# Reviewing a helical minibinder for a Doudnabacteria nucleotidyl transferase domain

This site mixes exposed hydrophobic side chains with acidic groups and open stretches of backbone, so a binder has to cover the greasy parts without leaving the polar ones cut off from water and short of partners. The target is a polymerase nucleotidyl transferase domain-containing protein from Candidatus Doudnabacteria, and the binder is an 85-residue helical miniprotein. All structures and binding effects here are computed, not measured.

Target sequence: MLTLEEIKKRAIPILKKNDVEFAGIFGSYARGEAGPDSDVDLIVRFGKSANEKSLLDIIHLENELTDAFGTKTDLATEDELHPMIKPQVEKDLVPIYGKR

Starting binder: SEELERRLVEFHPKARRAARQIAVLAENGDEAFREQAREINARFDELAEVEDDDEQERLFEVTKAEIDDRLRRFREEVERALARQ

Computed backbone of the complex, before any changes:
Amino acid sequence: MLTLEEIKKRAIPILKKNDVEFAGIFGSYARGEAGPDSDVDLIVRFGKSANEKSLLDIIHLENELTDAFGTKTDLATEDELHPMIKPQVEKDLVPIYGKR
Amino acid sequence: SEELERRLVEFHPKARRAARQIAVLAENGDEAFREQAREINARFDELAEVEDDDEQERLFEVTKAEIDDRLRRFREEVERALARQ
């Protein structure tokens, strides 16, 4: 099971390549409660290409991160968070790349 | 409860990932994903309106089971299709 530091180290080059402006970890990894079967929950905000991202672009990013981490990555964008979960996501968030 | 909130927080992006996996093989993937995303958010809207923790947990369990089952059936269909090749 990866540490947060190892996740950050592996994620940064992939995030840069994909025009990510900000990323943070939430969920069990952010809370220090991850087990062997836990997914990595990642929130991202894209930069200038945000309006150009297709469904396939998002899937490819998830797959690249999954391959780098060796465990499934559940990707969310900030604008896609449901209002009922947004406060808890923000409370748990551990920034790993960029500025909010 | 705090445990239920953690489960909801982790399930929402997982459900969207499942929706993306299903949608990518559809004839119109972007539209298929948007329809599933709207459905997921409608289910979370419903969850948000439930004030009783026990009722909210029960509704969440039903919602989660339905979404997990949809992904499982989709994967079985893909596996069957690949086995014929």
């Amino acid at each position: 099971m990866l540490t947060l530091e190892e996740i950050k180290k592996r994620a940064i080059p992939i995030l840069k390549k994909n025009d990510v402006e900000f990323a943070g970890i939430f969920g069990s990894y952010a809370r220090g409660e991850a087990g062997p079967d836990s997914d990595v929950d990642l929130i991202v905000r894209f930069g200038k290409s945000a309006n150009e991202k297709s469904l396939l672009d998002i899937i490819h990013l998830e797959n690249e991160l999954t391959d780098a981490f060796g465990t499934k990555t559940d990707l969310a964008t900030e604008d896609e968070l449901h209002p009922m979960i947004k406060p808890q996501v923000e409370k748990d968030l551990v920034p790993i790349y960029g500025k909010r | 409860s705090e445990e239920l909130e953690r489960r909801l927080v982790e399930f929402h992006p997982k459900a969207r990932r499942a929706a993306r996996q299903i949608a990518v093989l559809a004839e119109n993937g972007d539209e298929a994903f948007r329809e599933q995303a709207r459905e997921i958010n409608a289910r979370f809207d419903e969850l948000a309106e439930v004030e009783d923790d026990d009722e909210q947990e029960r509704l969440f369990e039903v919602t989660k089971a339905e979404i997990d089952d949809r992904l499982r059936r989709f994967r079985e269909e893909v596996e069957r299709a690949l086995a014929r090749q």

The binder's first helix runs from target Arg31 and Gln88, across the strand bearing Asp74, to the target helix bearing Leu55, Ile59 and Glu62. Its second helix meets target His82, Met84 and Ile85. Each mutant is made from the baseline, meaning the best design so far.

## Pro13 to Ala

Binder Pro13, in the first helix, rests against target Phe26 and Asp74. Should the binder carry Ala here, its predicted affinity holds about steady, and the starting design remains the baseline. Ala13 has no stable target contact, though binder Glu2 gains a salt bridge to target Lys91. Alanine's greater ease in a helix may offset the lost packing.

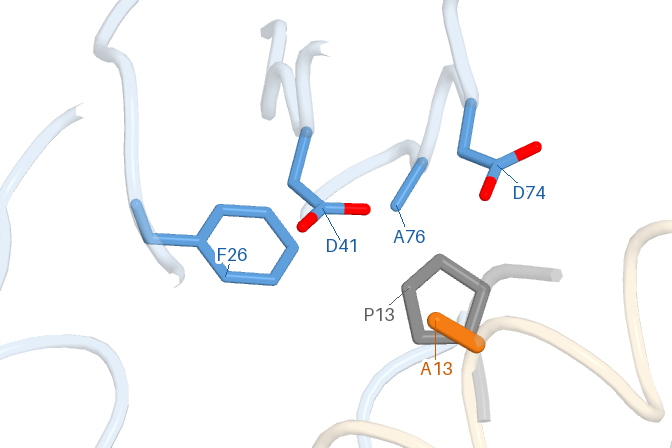
Pro13 to Ala, with the old side chain in gray, the new one in orange, and target Phe26, Asp41, Asp74 and Ala76 in blue. These views use one predicted model apiece and draw its polar contacts as dashes; the description keeps to bonds found in a majority of the models.

## Gln21 to Arg

Binder Gln21, further along the first helix, has no lasting contact with the target. The Arg variant is predicted to be a better binder than the baseline, and it takes over that role.

Arg21 lies against target Ile59, forms a salt bridge with Glu62 and hydrogen bonds to Asn63. Nearby, binder Arg20 switches its salt bridge from target Glu62 to Glu80, and binder Lys14 pairs with target Asp74. A longer, positive side chain probably suits this acidic area better than a neutral amide does.

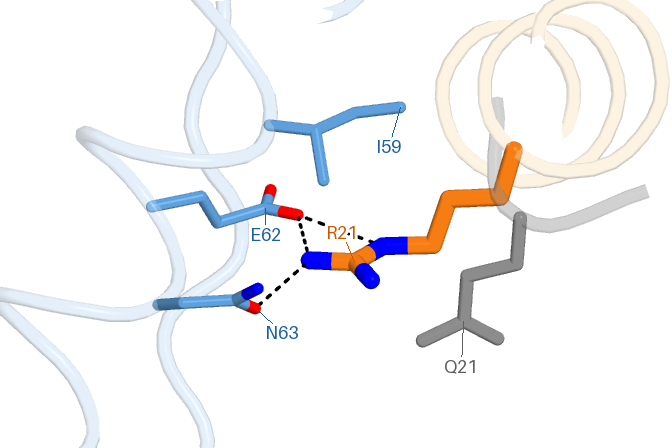
Gln21 to Arg, beside target Ile59, Glu62 and Asn63.

## Val9 to Ala and Arg17 to Val

Binder Val9 touches target Phe26, Ile85, Gln88 and Val89. Binder Arg17 pairs with target Glu62 and Asp74 but sits near the like charge of Lys72. The double mutant shows better predicted binding, and both changes join Arg21 in the baseline.

Ala9 keeps only target Gln88, while Val17 settles onto the target strand at Asp74, Leu75 and Ala76. Binder Arg21 now pairs with target Glu62 and Asp74. Valine may relieve a crowd of positive charges while covering the strand, but neither change is tested alone.

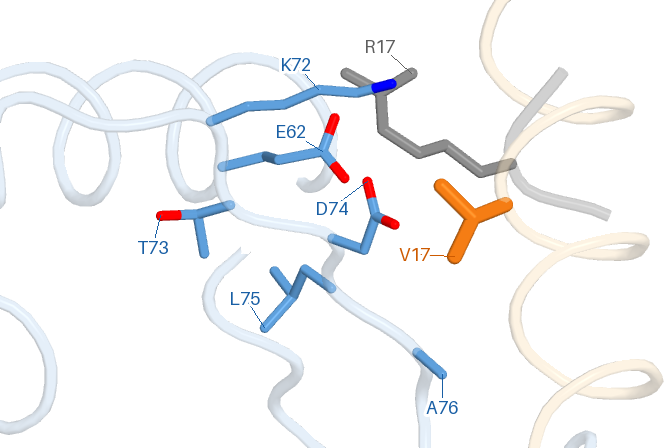
Arg17 to Val, with target Glu62 and the stretch from Lys72 to Ala76.

## Ala23 to Val and Asp30 to Ile

Binder Ala23, in the first helix, and Asp30, in the second, only graze target Leu55. This mutant shows greatly reduced binding to the target in the model and is dropped. Both new side chains remain marginal to the interface, and binder Val24 loses target Leu55 and Leu56. The branched residues may disturb how the helices sit together, though the contacts do not explain so large a loss.

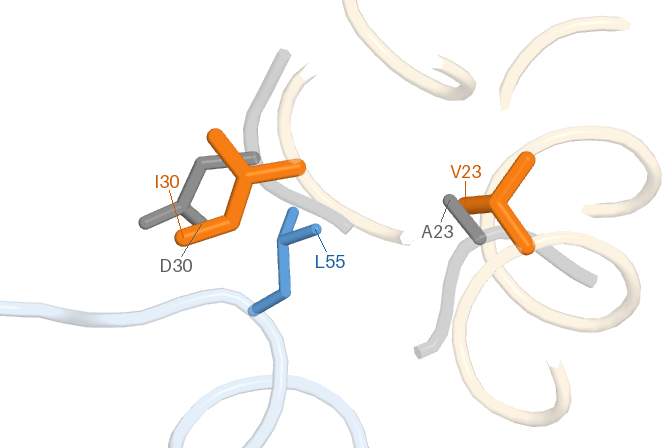
Ala23 to Val and Asp30 to Ile, near target Leu55.

## His12 to Tyr

Binder His12 nestles against target Leu81, His82 and Ile85. With Tyr here, the design is expected to be a poorer binder than the baseline, so His stays. Tyr12 retains those neighbors and adds a hydrogen bond to the backbone of target Glu80. However, binder Arg16 loses its own bond to that backbone, and binder Pro13 leaves target Leu81. The larger ring seems to gain its contact at its neighbors' expense.

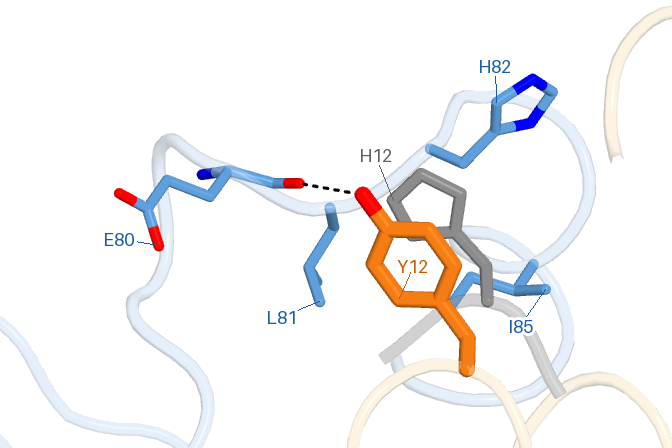
His12 to Tyr, among target Glu80, Leu81, His82 and Ile85.

## Glu5 to Arg and Pro13 to Ile

Binder Glu5 leans on target Gln88, and binder Pro13 now touches target Phe26 and Leu81. This mutant's modelled engagement with the target remains about steady, and neither change is kept. Arg5 hydrogen bonds to target Gln88 but approaches the positive Lys91, while Ile13 keeps proline's partners. Gains and losses plausibly cancel.

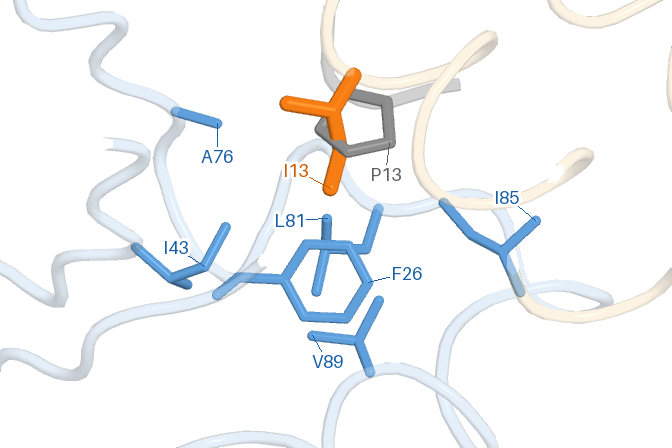
Pro13 to Ile, with target residues including Phe26, Leu81 and Ile85.

## Asp30 to Glu

Binder Asp30 lies at the very edge of contact with target Leu55. Should the binder carry Glu instead, its computed affinity stays about level, and the baseline stands. The longer side chain reaches target Leu55 and hydrogen bonds to its backbone, but binder Val24 loses that same leucine, which suggests an even trade.

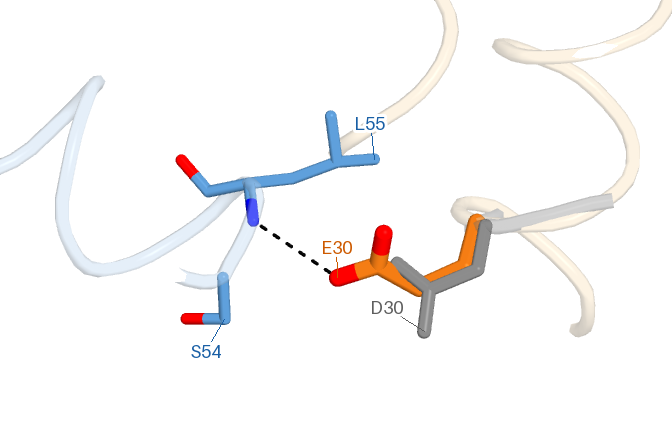
Asp30 to Glu, next to target Ser54 and Leu55.

## Arg21 to Phe

Binder Arg21 forms salt bridges with target Glu62 and Asp74 and hydrogen bonds to the backbone of Thr73. The Phe variant is predicted to be a far worse binder than the baseline. Phe21 merely rests on target Ile59, and binder Val17 slips off target Ala76. The ring offers neither charge nor a hydrogen bond donor, so it probably serves this polar patch badly.

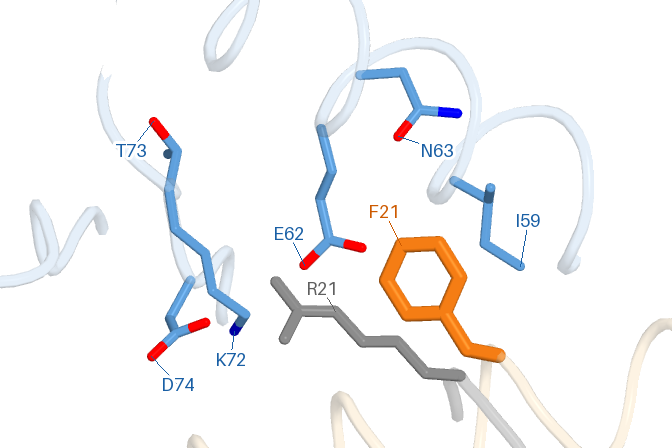
Arg21 to Phe, with target residues including Ile59, Glu62, Thr73 and Asp74.

## Arg16 to Asn and Arg21 to Thr

Binder Arg16 holds both the side chain and backbone of target Glu80, while binder Arg21 links target Glu62, Thr73 and Asp74. This mutant shows poorer predicted binding and is set aside. Asn16 only brushes target Glu80, and Thr21 scarcely reaches target Ile59. Losing the arginines' polar contacts is the likely cause, though the pair does not reveal each change's share.

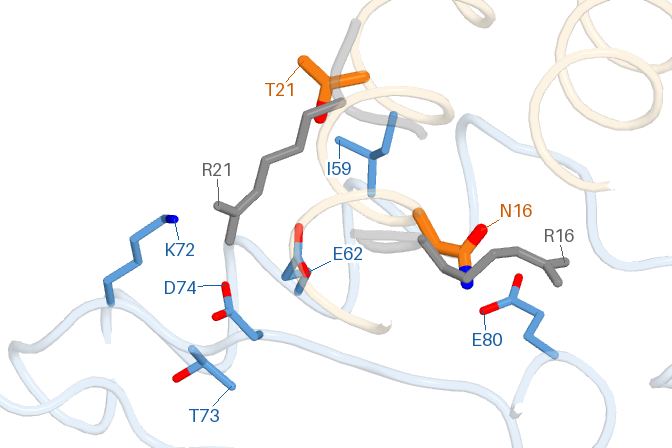
Arg16 to Asn and Arg21 to Thr, with target residues including Ile59, Glu62, Asp74 and Glu80.

## Asn41 to Leu and Phe44 to Pro

In the binder's second helix, Asn41 touches target His82, and Phe44 covers target His82, Met84 and Ile85. The mutant shows sharply reduced binding to the target in the prediction. It cannot be placed reliably, so its contacts are unknown. Proline removes an aromatic surface and may distort the helix, but Leu41 could also contribute.

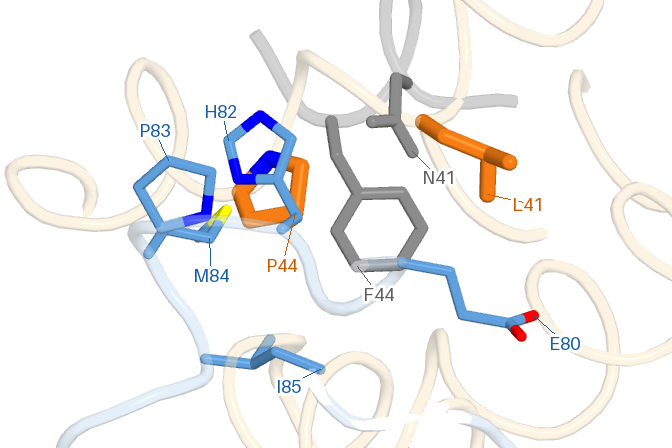
Asn41 to Leu and Phe44 to Pro, laid onto the earlier design's pose near target His82, Met84 and Ile85.

## Arg20 to His

Binder Arg20 lies along target Leu55, Ile58 and Ile59, hydrogen bonds to the Leu75 backbone and pairs with Glu80. With His here, the design is expected to be a much poorer binder than the baseline. His20 keeps only target Leu55 and Ile58, and binder Val24 loses target Ile59. A short, mostly neutral ring apparently cannot replace arginine's combination of hydrocarbon stem and distant charged tip.

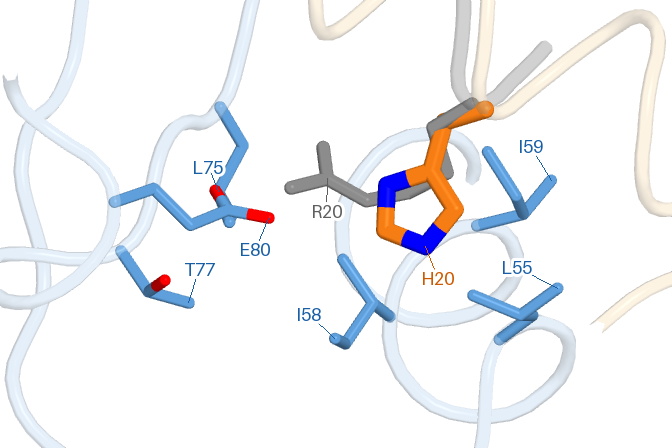
Arg20 to His, among target Leu55, Ile58, Ile59, Leu75, Thr77 and Glu80.

## Arg20 to Met and Asp45 to Leu

Binder Arg20 spans the target's Leu55 patch and Glu80, and binder Asp45, in the second helix, hydrogen bonds to target His82. This mutant's predicted engagement with the target fades severely, and no dependable bound arrangement emerges. Both changes remove polar side-chain groups used at the interface, so either could be responsible.

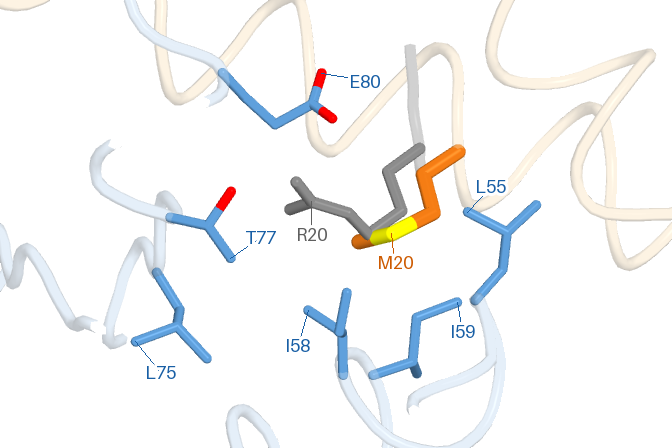
Arg20 to Met, with target residues including Leu55, Leu75 and Glu80.

## Arg16 to Glu

Binder Arg16 makes a salt bridge and a backbone hydrogen bond with target Glu80. Should the binder carry Glu here, its affinity is predicted to hold roughly steady, and the baseline keeps Arg. Glu16 still lies against target Glu80, now with like charges adjacent and both bonds gone. The original pairing probably contributes little, perhaps because water screens it. This also points toward Thr21 as the costlier change in the earlier Asn16 and Thr21 mutant.

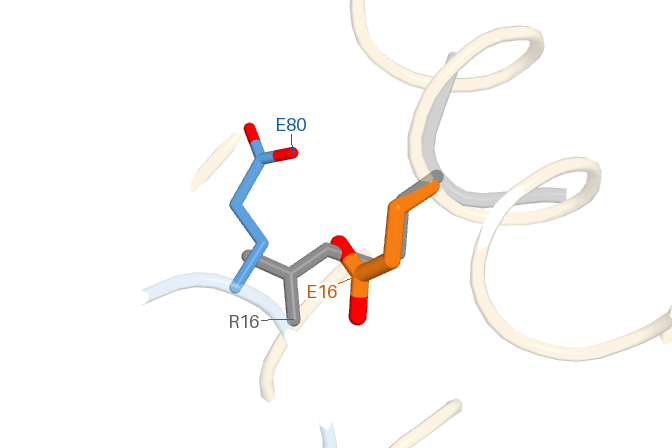
Arg16 to Glu, beside target Glu80.

## Arg20 to Ala

Binder Arg20 covers target Leu55, Ile58 and Ile59 while bonding to Leu75 and Glu80. The Ala variant is computed to be a worse binder than the baseline. Ala20 reaches only target Leu55, consistent with a need for both length and polarity. The loss is smaller than with histidine, possibly because a small residue lets its neighbors adjust: binder Arg21, for example, gains a hydrogen bond to target Asn63.

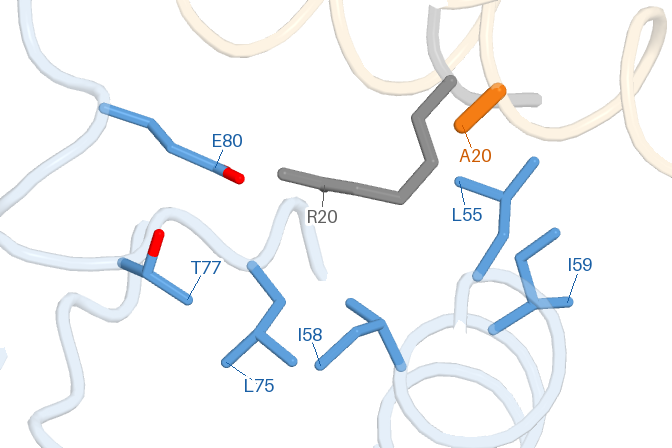
Arg20 to Ala, with target residues including Leu55, Ile58, Ile59 and Glu80.

## Arg21 to Met and Asp45 to Glu

Binder Arg21 pairs with target Glu62 and Asp74, and binder Asp45 bonds to target His82. This mutant shows far poorer predicted binding, and its position on the target is uncertain. Methionine cannot form the salt bridges, and the longer Glu45 may misalign its hydrogen bond, but the effects cannot be separated.

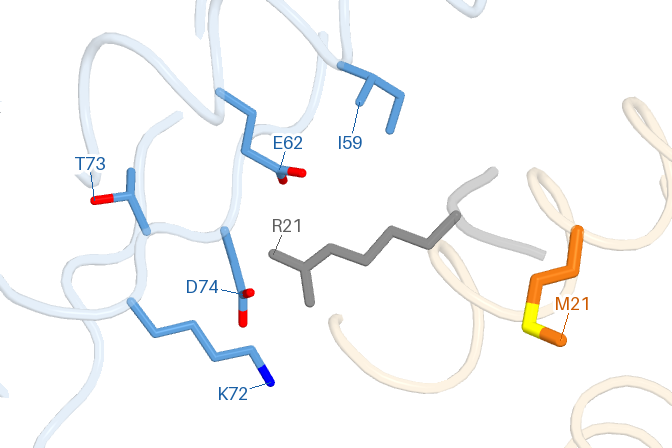
Arg21 to Met, laid onto the earlier design's pose near target Ile59, Glu62 and Asp74.

## Arg21 to Ser

Binder Arg21 reaches target Glu62, Asp74 and the Thr73 backbone. The Ser variant shows reduced binding to the target in the model. Ser21 just skims target Ile59, and although binder Arg20 picks up target Glu62, that evidently does not compensate. Serine costs less than phenylalanine, perhaps because it leaves room for water around the target's acids.

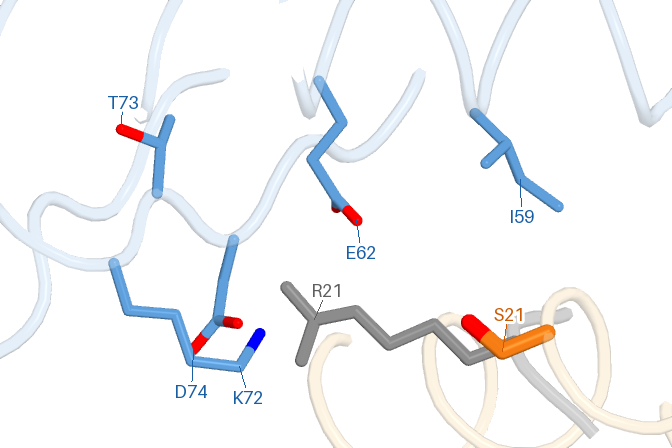
Arg21 to Ser, with target Ile59, Glu62, Lys72, Thr73 and Asp74.

## Glu10 to Thr and Gly29 to Met

Binder Glu10 pairs with target Arg31 while sitting near target Asp41, and binder Gly29, in the second helix, hardly meets target Leu55. With both changes, the design is expected to be a much poorer binder than the baseline, and it has no trustworthy placement. The cause could be the lost salt bridge or new bulk where the fold has only a glycine.

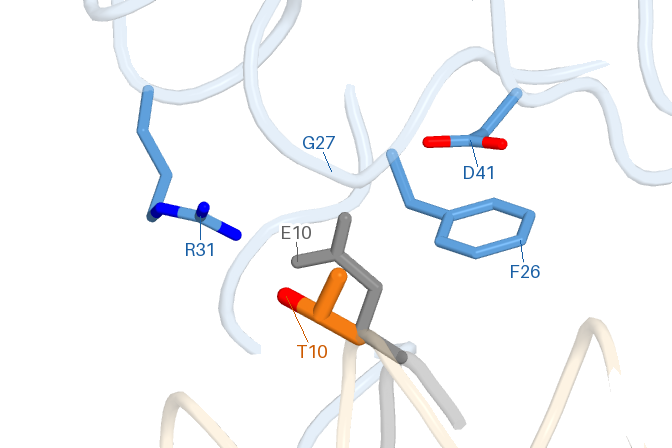
Glu10 to Thr, near target Phe26, Gly27, Arg31 and Asp41.

## Arg20 to Trp and Asn41 to Gln

Binder Arg20 connects the target's Leu55 patch with Leu75 and Glu80, and binder Asn41 touches target His82. This mutant's computed engagement with the target fades steeply, leaving no reliable complex to inspect. A poor fit for bulky tryptophan would agree with the other replacements of Arg20, although Gln41 is not tested alone.

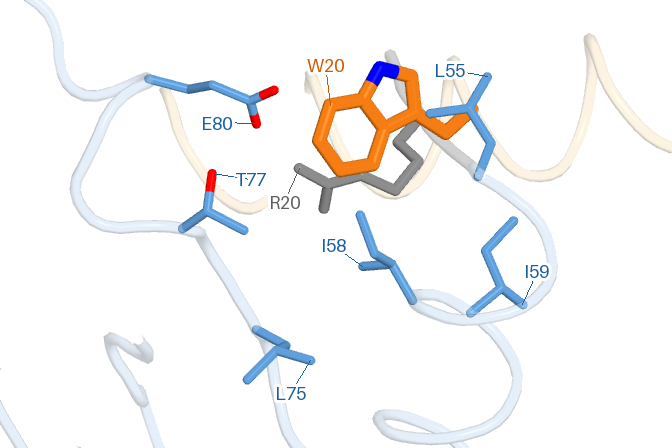
Arg20 to Trp, with target residues including Leu55, Ile59, Leu75 and Glu80.

## The design with Val9 to Ala, Arg17 to Val and Gln21 to Arg

The best design overall carries these three changes. It is predicted to bind far better than the starting design, with a confidently modelled interface.

Final binder: SEELERRLAEFHPKARVAARRIAVLAENGDEAFREQAREINARFDELAEVEDDDEQERLFEVTKAEIDDRLRRFREEVERALARQ

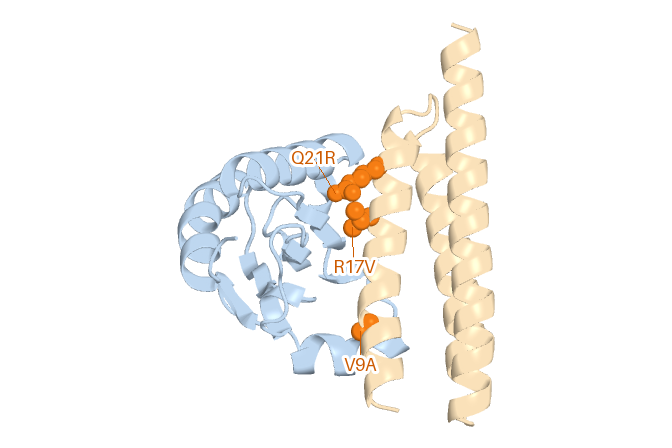
The whole final complex, with the target in pale blue, the binder in pale orange and the side chains that differ from the start as orange spheres.

## What this target wants from a binder

The predictions most clearly favor arginine at binder positions 20 and 21. Arg20 covers target Leu55, Ile58 and Ile59 while reaching Glu80 and the Leu75 backbone, and Arg21 serves target Glu62, Asp74 and the Thr73 backbone. Compact Val17 over the target strand is favored together with Ala9, and histidine is preferred to tyrosine at binder position 12.

The predictions also favor keeping the binder's aromatic Phe44 and polar Asn41 and Asp45 around target His82, and its acidic Glu10 opposite target Arg31, though that evidence comes only from paired changes. Binder positions 5, 13 and 16 appear tolerant, and position 30 accepts either acid.

The changes to avoid are small or ring-shaped replacements for the two central arginines and, less certainly, proline in the second helix or added hydrophobic bulk at binder positions 23, 29 and 30. An extra hydrogen bond brings no predicted benefit here when neighboring contacts give way to make it.